# Designing a nanobody against a bacterial addiction module antitoxin

The target was a bacterial addiction module antitoxin: MAWKIDYTDTALKQLRGLDKPVARRILDYLDGRVAGSGDPRSAGKALTGPLGGLWRYRVGDYRVVCDIQEGVMRVLVVQIGNRRELYR

The starting binder was this nanobody, numbered sequentially rather than by an antibody scheme: QVQLQESGGGLVQPGGSLRLSCAASGFISDDTFIYWVRQAPEKGLEWVSTISWGDGSAYYKDSVKGRFTVSRDNAKNTLYLQMNSLKPEDAAQYYCARYDFNDDGSDYRGQGTQVTVSS

Predicted starting complex, target first:
Amino acid sequence: MAWKIDYTDTALKQLRGLDKPVARRILDYLDGRVAGSGDPRSAGKALTGPLGGLWRYRVGDYRVVCDIQEGVMRVLVVQIGNRRELYR
Amino acid sequence: QVQLQESGGGLVQPGGSLRLSCAASGFISDDTFIYWVRQAPEKGLEWVSTISWGDGSAYYKDSVKGRFTVSRDNAKNTLYLQMNSLKPEDAAQYYCARYDFNDDGSDYRGQGTQVTVSS
Repeated sequence: MAWKIDYTDTALKQLRGLDKPVARRILDYLDGRVAGSGDPRSAGKALTGPLGGLWRYRVGDYRVVCDIQEGVMRVLVVQIGNRRELYR
Repeated sequence: QVQLQESGGGLVQPGGSLRLSCAASGFISDDTFIYWVRQAPEKGLEWVSTISWGDGSAYYKDSVKGRFTVSRDNAKNTLYLQMNSLKPEDAAQYYCARYDFNDDGSDYRGQGTQVTVSS
């Protein structure tokens, strides 16, 4: 019926480590733009190479890596990260 | 910069076990996440598990949870995927790969290692 956003323990830990306004922006994007749109693939892009089974959304400087599970209408957030924090 | 090389694949019977290795060369930061993915001929790429290099926390796709375990050995710069209770649907080419936040994709993978489960 409706798409559901779920989070791995790793993704929850990453969200809790963000500034609250940033975390809220990511949560609002996922609930609204992704789950609320009715088609989670209408935004974002598939990853390339061996990770091509995963999907990525961009929220500001952050990337949200997801596993879109169409059979159960679930978007599982696997990893969240920020380009500016990338070490080499 | 970081290179990943998989090994440990082979032929096993249903119910059997295998331990795959993902050897990393180069510097690996605490922010690095390594993914195990697999590809069977009739299927596209399927994410299996991920592990944080920094604190060792891991997560698994529901279909392998309870049967597969990811671990790391910081001294050897190596990750392991312990696969127990193998089923025919687990047969695939297995890869480890790193997500690069700057490129929106994987920046490296090895040739993979083949897991075959005979019926």

Every structure and outcome that follows was predicted by computation, and none was measured in an experiment.

1. We begin with S52E, in CDR2 of the binder, where the serine had no steady contact with the target. The replacement was predicted to enhance affinity, and this variant became the best design so far. The glutamate just reached T10 and K13 on a target helix, and binder Y59 gained packing on target D9 and hydrogen bonds to T10. Elsewhere, binder N102 and R109 lost contact with target L86 and P50, respectively. A longer, acidic side chain probably suited the nearby lysine, though the gain may also have come through Y59.

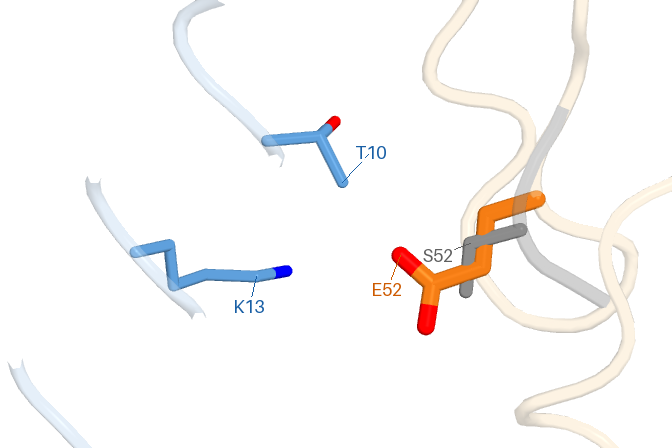
S52E beside target T10 and K13, with the old side chain in gray, the new one in orange and target residues in blue. In every panel, a dashed line is a polar contact in that particular model; the discussion ignores those that don't recur across predictions.

2. Next came S106D, in CDR3, where the serine's backbone formed a hydrogen bond to target T48. Following this replacement, the modelled complex was about equally stable, so the serine stayed. The aspartate only grazed T48, and a backbone hydrogen bond between binder D104 and that threonine disappeared. The added charge apparently found no partner.

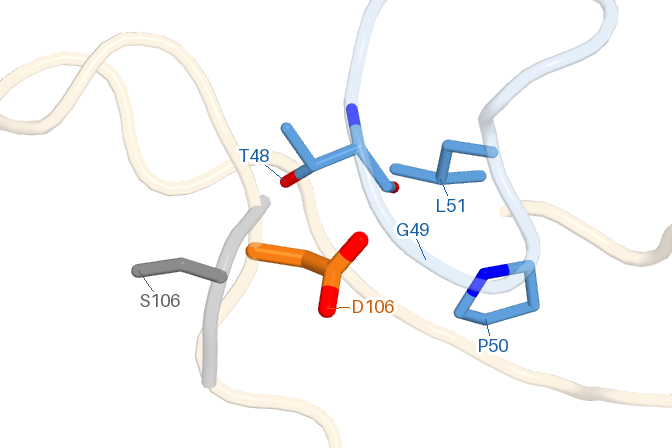
S106D with the target loop of T48, G49, P50 and L51.

3. Y59N changed a CDR2 tyrosine that lay against target T8, D9 and T10 and hydrogen-bonded to both the backbone and side chain of T10. Once it was made, the predicted interaction was strengthened, and Y59N joined S52E in the best design so far. The asparagine kept the packing on T8 and the bond to the T10 side chain, while its backbone partner became D9. A compact amide may have fitted this polar stretch more comfortably than a large ring.

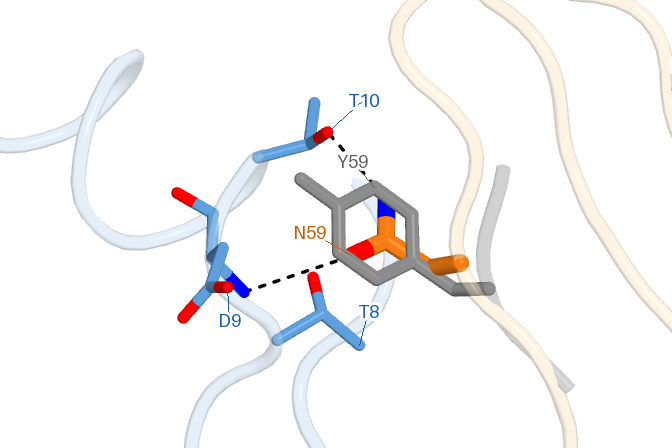
Y59N alongside target T8, D9 and T10.

4. N102D altered a CDR3 asparagine that rested on target L86. Modelled with the target, this variant seemed no different as a binder, and it was set aside. The aspartate formed a salt bridge with target R83 in place of the leucine contact. Charged groups give up favorable contacts with water when they pair, which may explain why the exchange came out even.

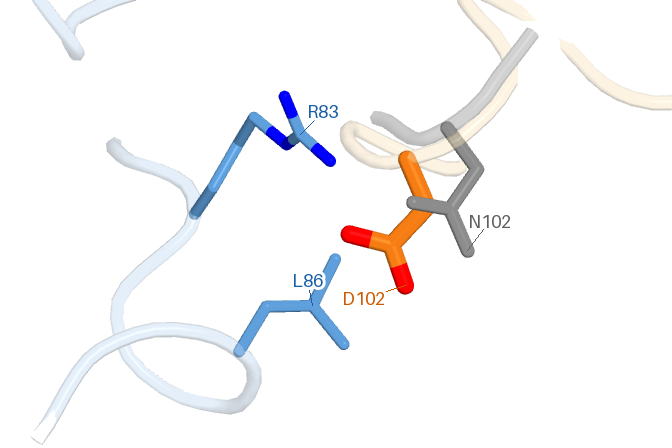
N102D with target R83 and L86.

5. D31N removed a negative charge from CDR1 that sat close to another on target E85. Predicted binding was essentially unaltered, and the aspartate was retained. The asparagine made no lasting contact with the target, and any repulsion it relieved had presumably been weak.

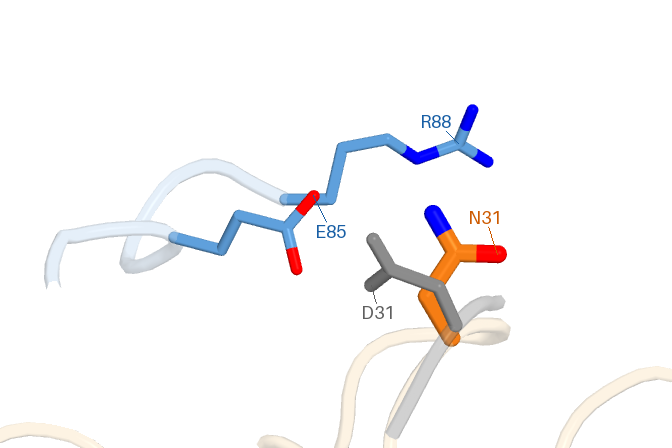
D31N near target E85 and R88.

6. G105Q gave a side chain to a CDR3 glycine that lightly touched target T48 and L51. In the computed comparison, the variant roughly matched the best design so far and was not adopted. The glutamine merely brushed T48, while binder Y99 lost its packing on target L51 and binder D104 its backbone bond to T48. There seemed to be room for a long polar group, but little for it to engage.

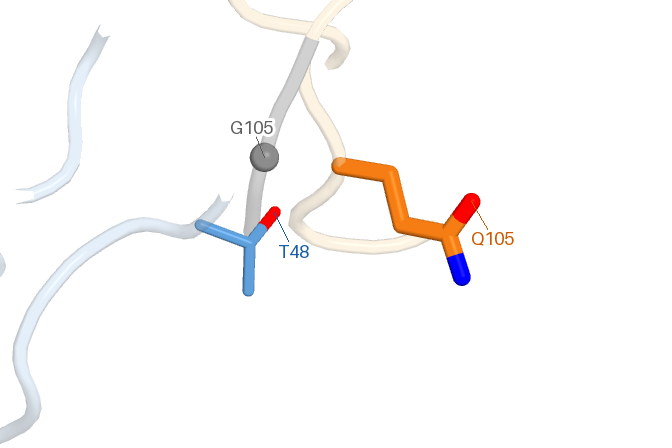
G105Q next to target T48.

7. S29L put a leucine into CDR1, replacing a serine with no consistent target contact. It was predicted to reduce affinity greatly and was discarded. The leucine made no steady contact either, but the binder shifted on the target. Binder Y35 came away from target L51 and V78, and binder F33 moved from target T10 to V65. Binder Y99 and F101 gained contacts with target R56 and V65, respectively. The leucine may have disturbed the shape of CDR1, although the contacts did not reveal how.

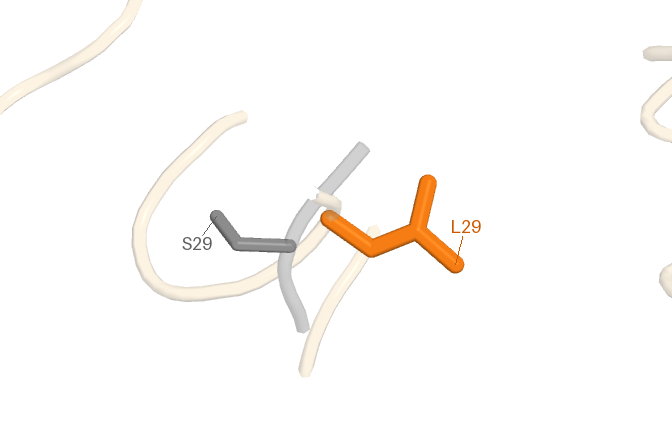
S29L, with the old binder laid onto the new pose and no target residue close enough to draw.

8. G105A added only a methyl group to the binder glycine lying at the edge of target T48 and L51. The resulting complex was predicted to be about as stable as before, so the glycine remained. Alanine made slight contact with T48, and the backbone bond from binder D104 to that residue was again lost, suggesting that this bond contributed little.

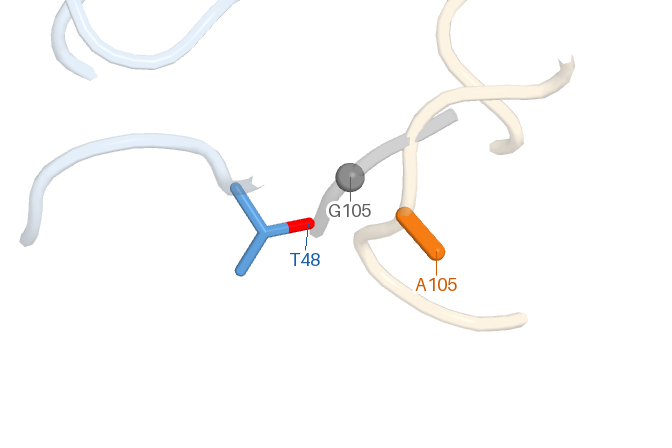
G105A beside target T48.

9. T50W enlarged a CDR2 threonine that only just touched target V78. With this replacement made, the modelled interaction was undermined, and the threonine was kept. The tryptophan did pack against target T10, Q14 and Q79 and hydrogen-bond to the backbone of V78. Binder W47 also gained contacts with target T8 and D67, and the backbone of binder A58 bonded to T10. However, W47 left target L76, binder F33 left T10, and binder D55 lost its salt bridge to target K13. The bulky ring probably made its contacts at the expense of better ones around it.

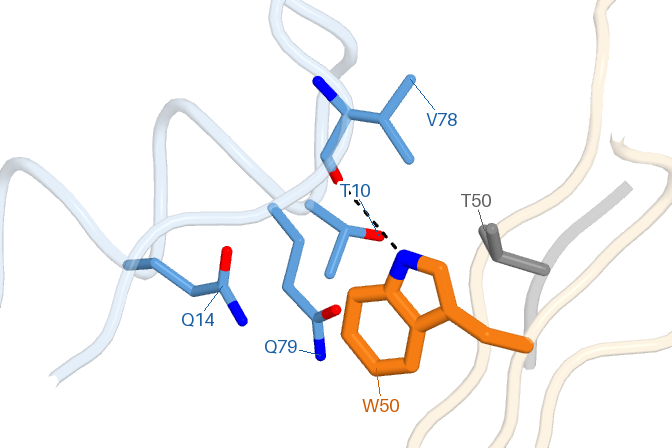
T50W among target T10, Q14, V78 and Q79.

10. S106M returned to the CDR3 serine, which by now lay against target L51. In the modelled complex, this variant appeared to bind about as well as the best design so far, and it was not carried forward. Methionine covered target P50 as well as L51, binder Y35 reached target V65, and binder N102 engaged target R84. The backbone bond between binder D104 and target T48 was lost. The cost of ordering a flexible side chain may have offset the extra packing.

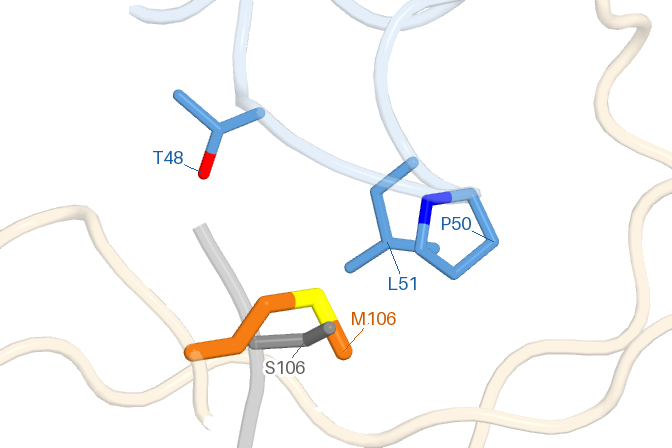
S106M with target T48, P50 and L51.

11. Y108R replaced a CDR3 tyrosine that packed against target P50. Afterwards, computed binding was much the same, and the tyrosine stayed. The arginine made only glancing contact with the proline. Aromatic rings often sit well on proline, but this pairing seemed dispensable, perhaps because the binder's framework also covered P50.

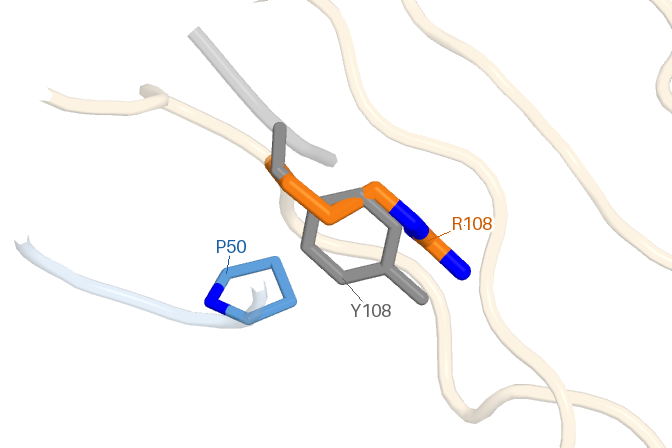
Y108R next to target P50.

12. G105I placed a branched, nonpolar residue where the binder's glycine had skimmed target T48 and L51. The variant was predicted to stand level with the best design so far, which was left as it was. Isoleucine scarcely touched T48. Binder Y35 gained packing on target V65, and binder S106 bonded to the backbone of T48 as binder D104 let go of it. Like glutamine and alanine, isoleucine apparently found little target surface to use.

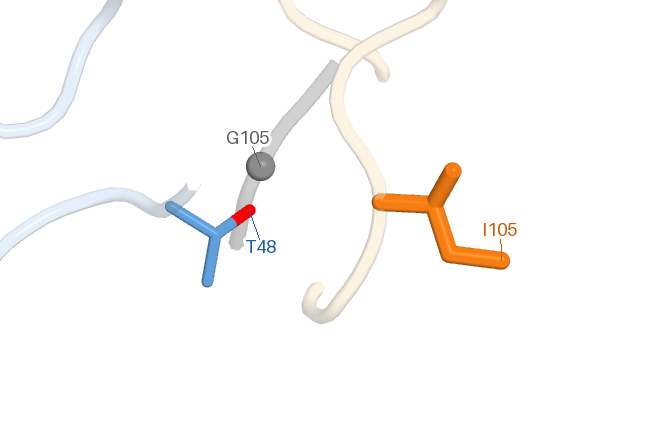
G105I alongside target T48.

13. Y99R changed a CDR3 tyrosine nestled against target L47, L51, R63 and V65. The replacement was computed to be roughly neutral for affinity and was not kept. Arginine held on to L51 and V65 but not L47 or R63, and binder F101 lost contact with target G81. The hydrocarbon portion of the arginine may have stood in for enough of the ring.

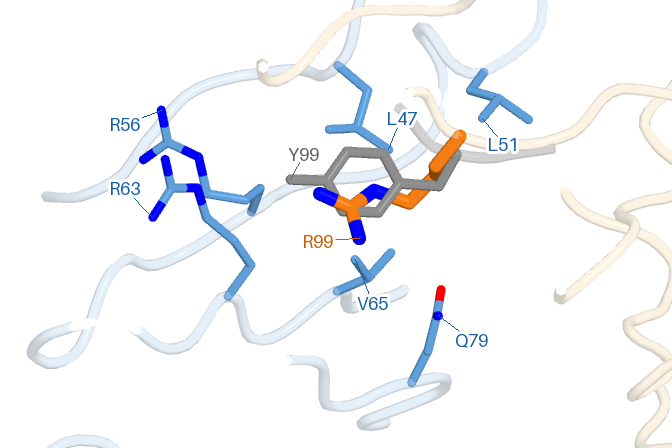
Y99R among target L47, L51, R56, R63, V65 and Q79.

14. S106V exchanged the binder serine resting on target L51 for a small, branched residue. The predicted stability of the complex was about equal, so serine was again retained. Valine packed against target T48 and L51, and binder Y35 and F101 picked up target V65 and I80, respectively. Meanwhile, binder Y99 lost L51 and binder D104 lost its backbone bond to T48. As with aspartate and methionine, contacts seemed to be rearranged without net benefit.

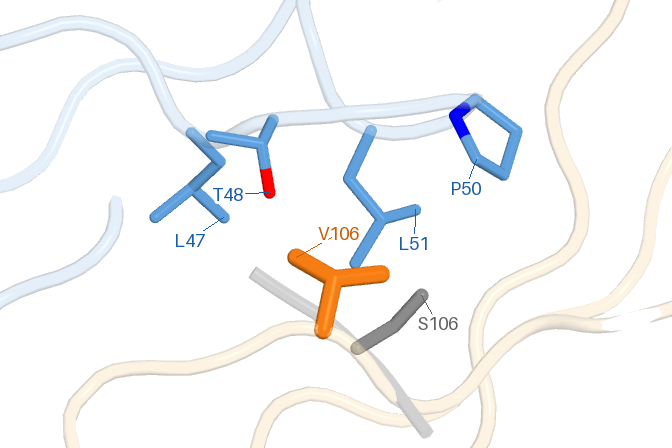
S106V with target L47, T48, P50 and L51.

15. F33V shortened a CDR1 side chain whose ring lay on target T10 and Q79. Once it was made, the computed interaction was strengthened, and F33V was carried forward with S52E and Y59N. Valine kept only the Q79 contact, but binder E52 now packed against T10 and hydrogen-bonded to it, and binder F101 gained target I80. Removing the ring probably let the glutamate introduced earlier settle against the threonine, giving its hydroxyl a polar partner.

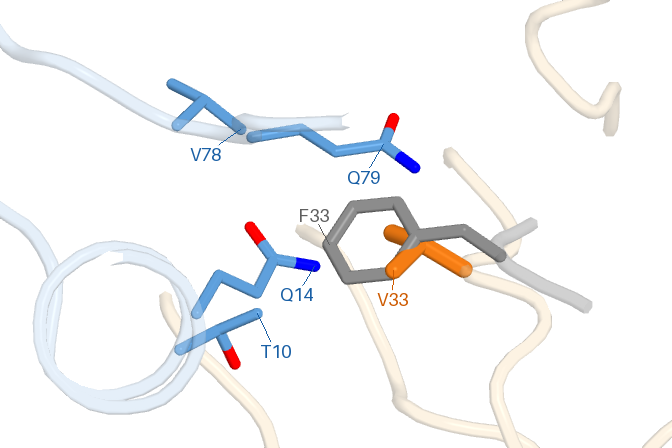
F33V among target T10, Q14, V78 and Q79.

16. D104G removed a CDR3 aspartate that formed a salt bridge with target R56 and a backbone-to-backbone hydrogen bond with target T48. Modelled in complex, the variant seemed neither a stronger nor a weaker binder, and the aspartate stayed. Glycine had no steady contact with the target. The lost interactions may have been worth little more than the cost of shedding water and holding the loop in place.

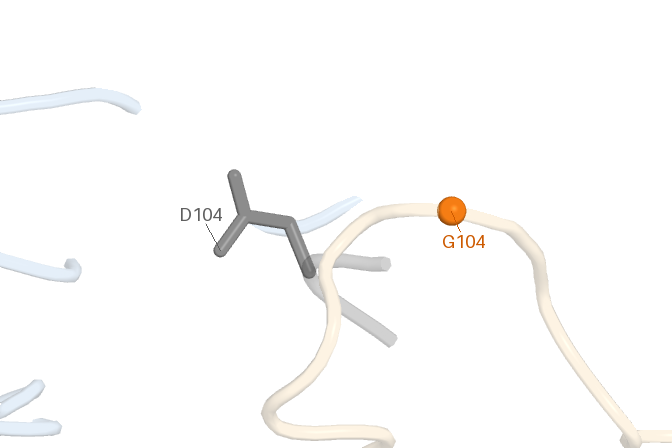
D104G, with the old binder overlaid on the new pose and no target residue near enough to show.

17. Y35R replaced a CDR1 tyrosine that packed against target L51, L54, V78 and Q79 and hydrogen-bonded to Q79. Following this replacement, predicted binding was sharply reduced, and the variant was rejected. Arginine retained only L54. Binder V37 and L45 both lost their hold on target P50, and binder E52 lost its hydrogen bond to target T10. Putting a charge into this largely nonpolar patch, without the ring to fill it, probably loosened the surrounding interface too.

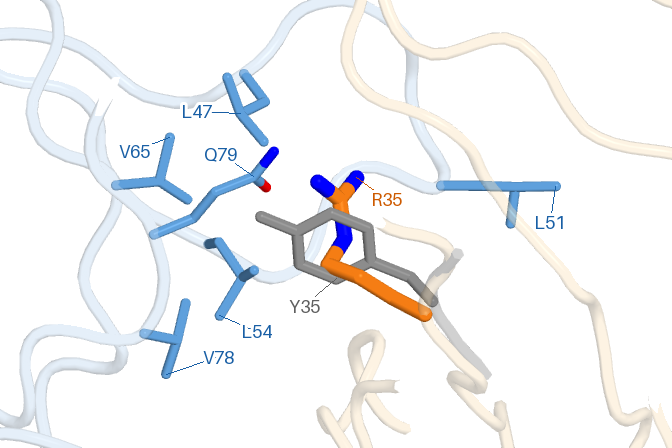
Y35R among target L47, L51, L54, V65, V78 and Q79.

The best design overall carried S52E+Y59N+F33V, had a confidently modelled interface and was predicted to bind far better than the starting nanobody: QVQLQESGGGLVQPGGSLRLSCAASGFISDDTVIYWVRQAPEKGLEWVSTIEWGDGSANYKDSVKGRFTVSRDNAKNTLYLQMNSLKPEDAAQYYCARYDFNDDGSDYRGQGTQVTVSS

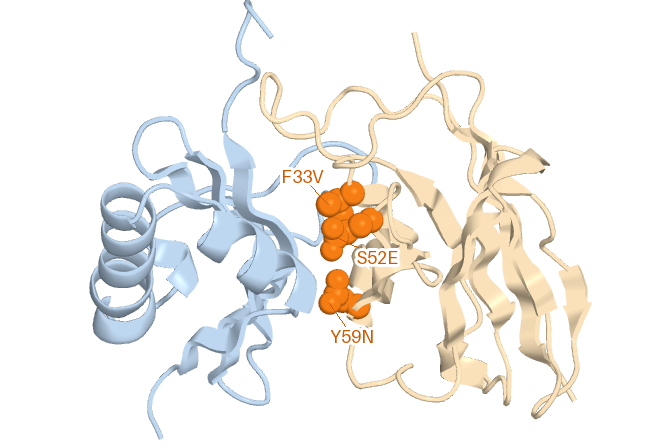
The whole final complex, with the target in pale blue, the binder in pale orange and the side chains that differ from the start as orange spheres.

So what did this target want from a binder? The predictions favored aromatic and nonpolar cover for its P50, L51, L54, L76 and V78. Binder Y35 appeared central, combining ring packing with a hydrogen bond to target Q79. Framework residues V37, L45, W47 and Y95 added to that cover, binder F101 lay along target Q79 to N82, and binder K61 and D62 paired with target D67 and R74. Those supporting positions were never varied, so their roles were inferred from contacts alone.

Around target T8 to K13, the predictions favored polar partners with room to reach it: glutamate at binder position 52, asparagine at 59 and a small valine at 33. They were indifferent to the replacements tried at binder positions 31, 99, 102, 104, 105, 106 and 108, even when salt bridges came or went. What they argued against in the binder was arginine at 35, the bulk of tryptophan at 50, and leucine at 29, a position that mattered without any steady contact of its own.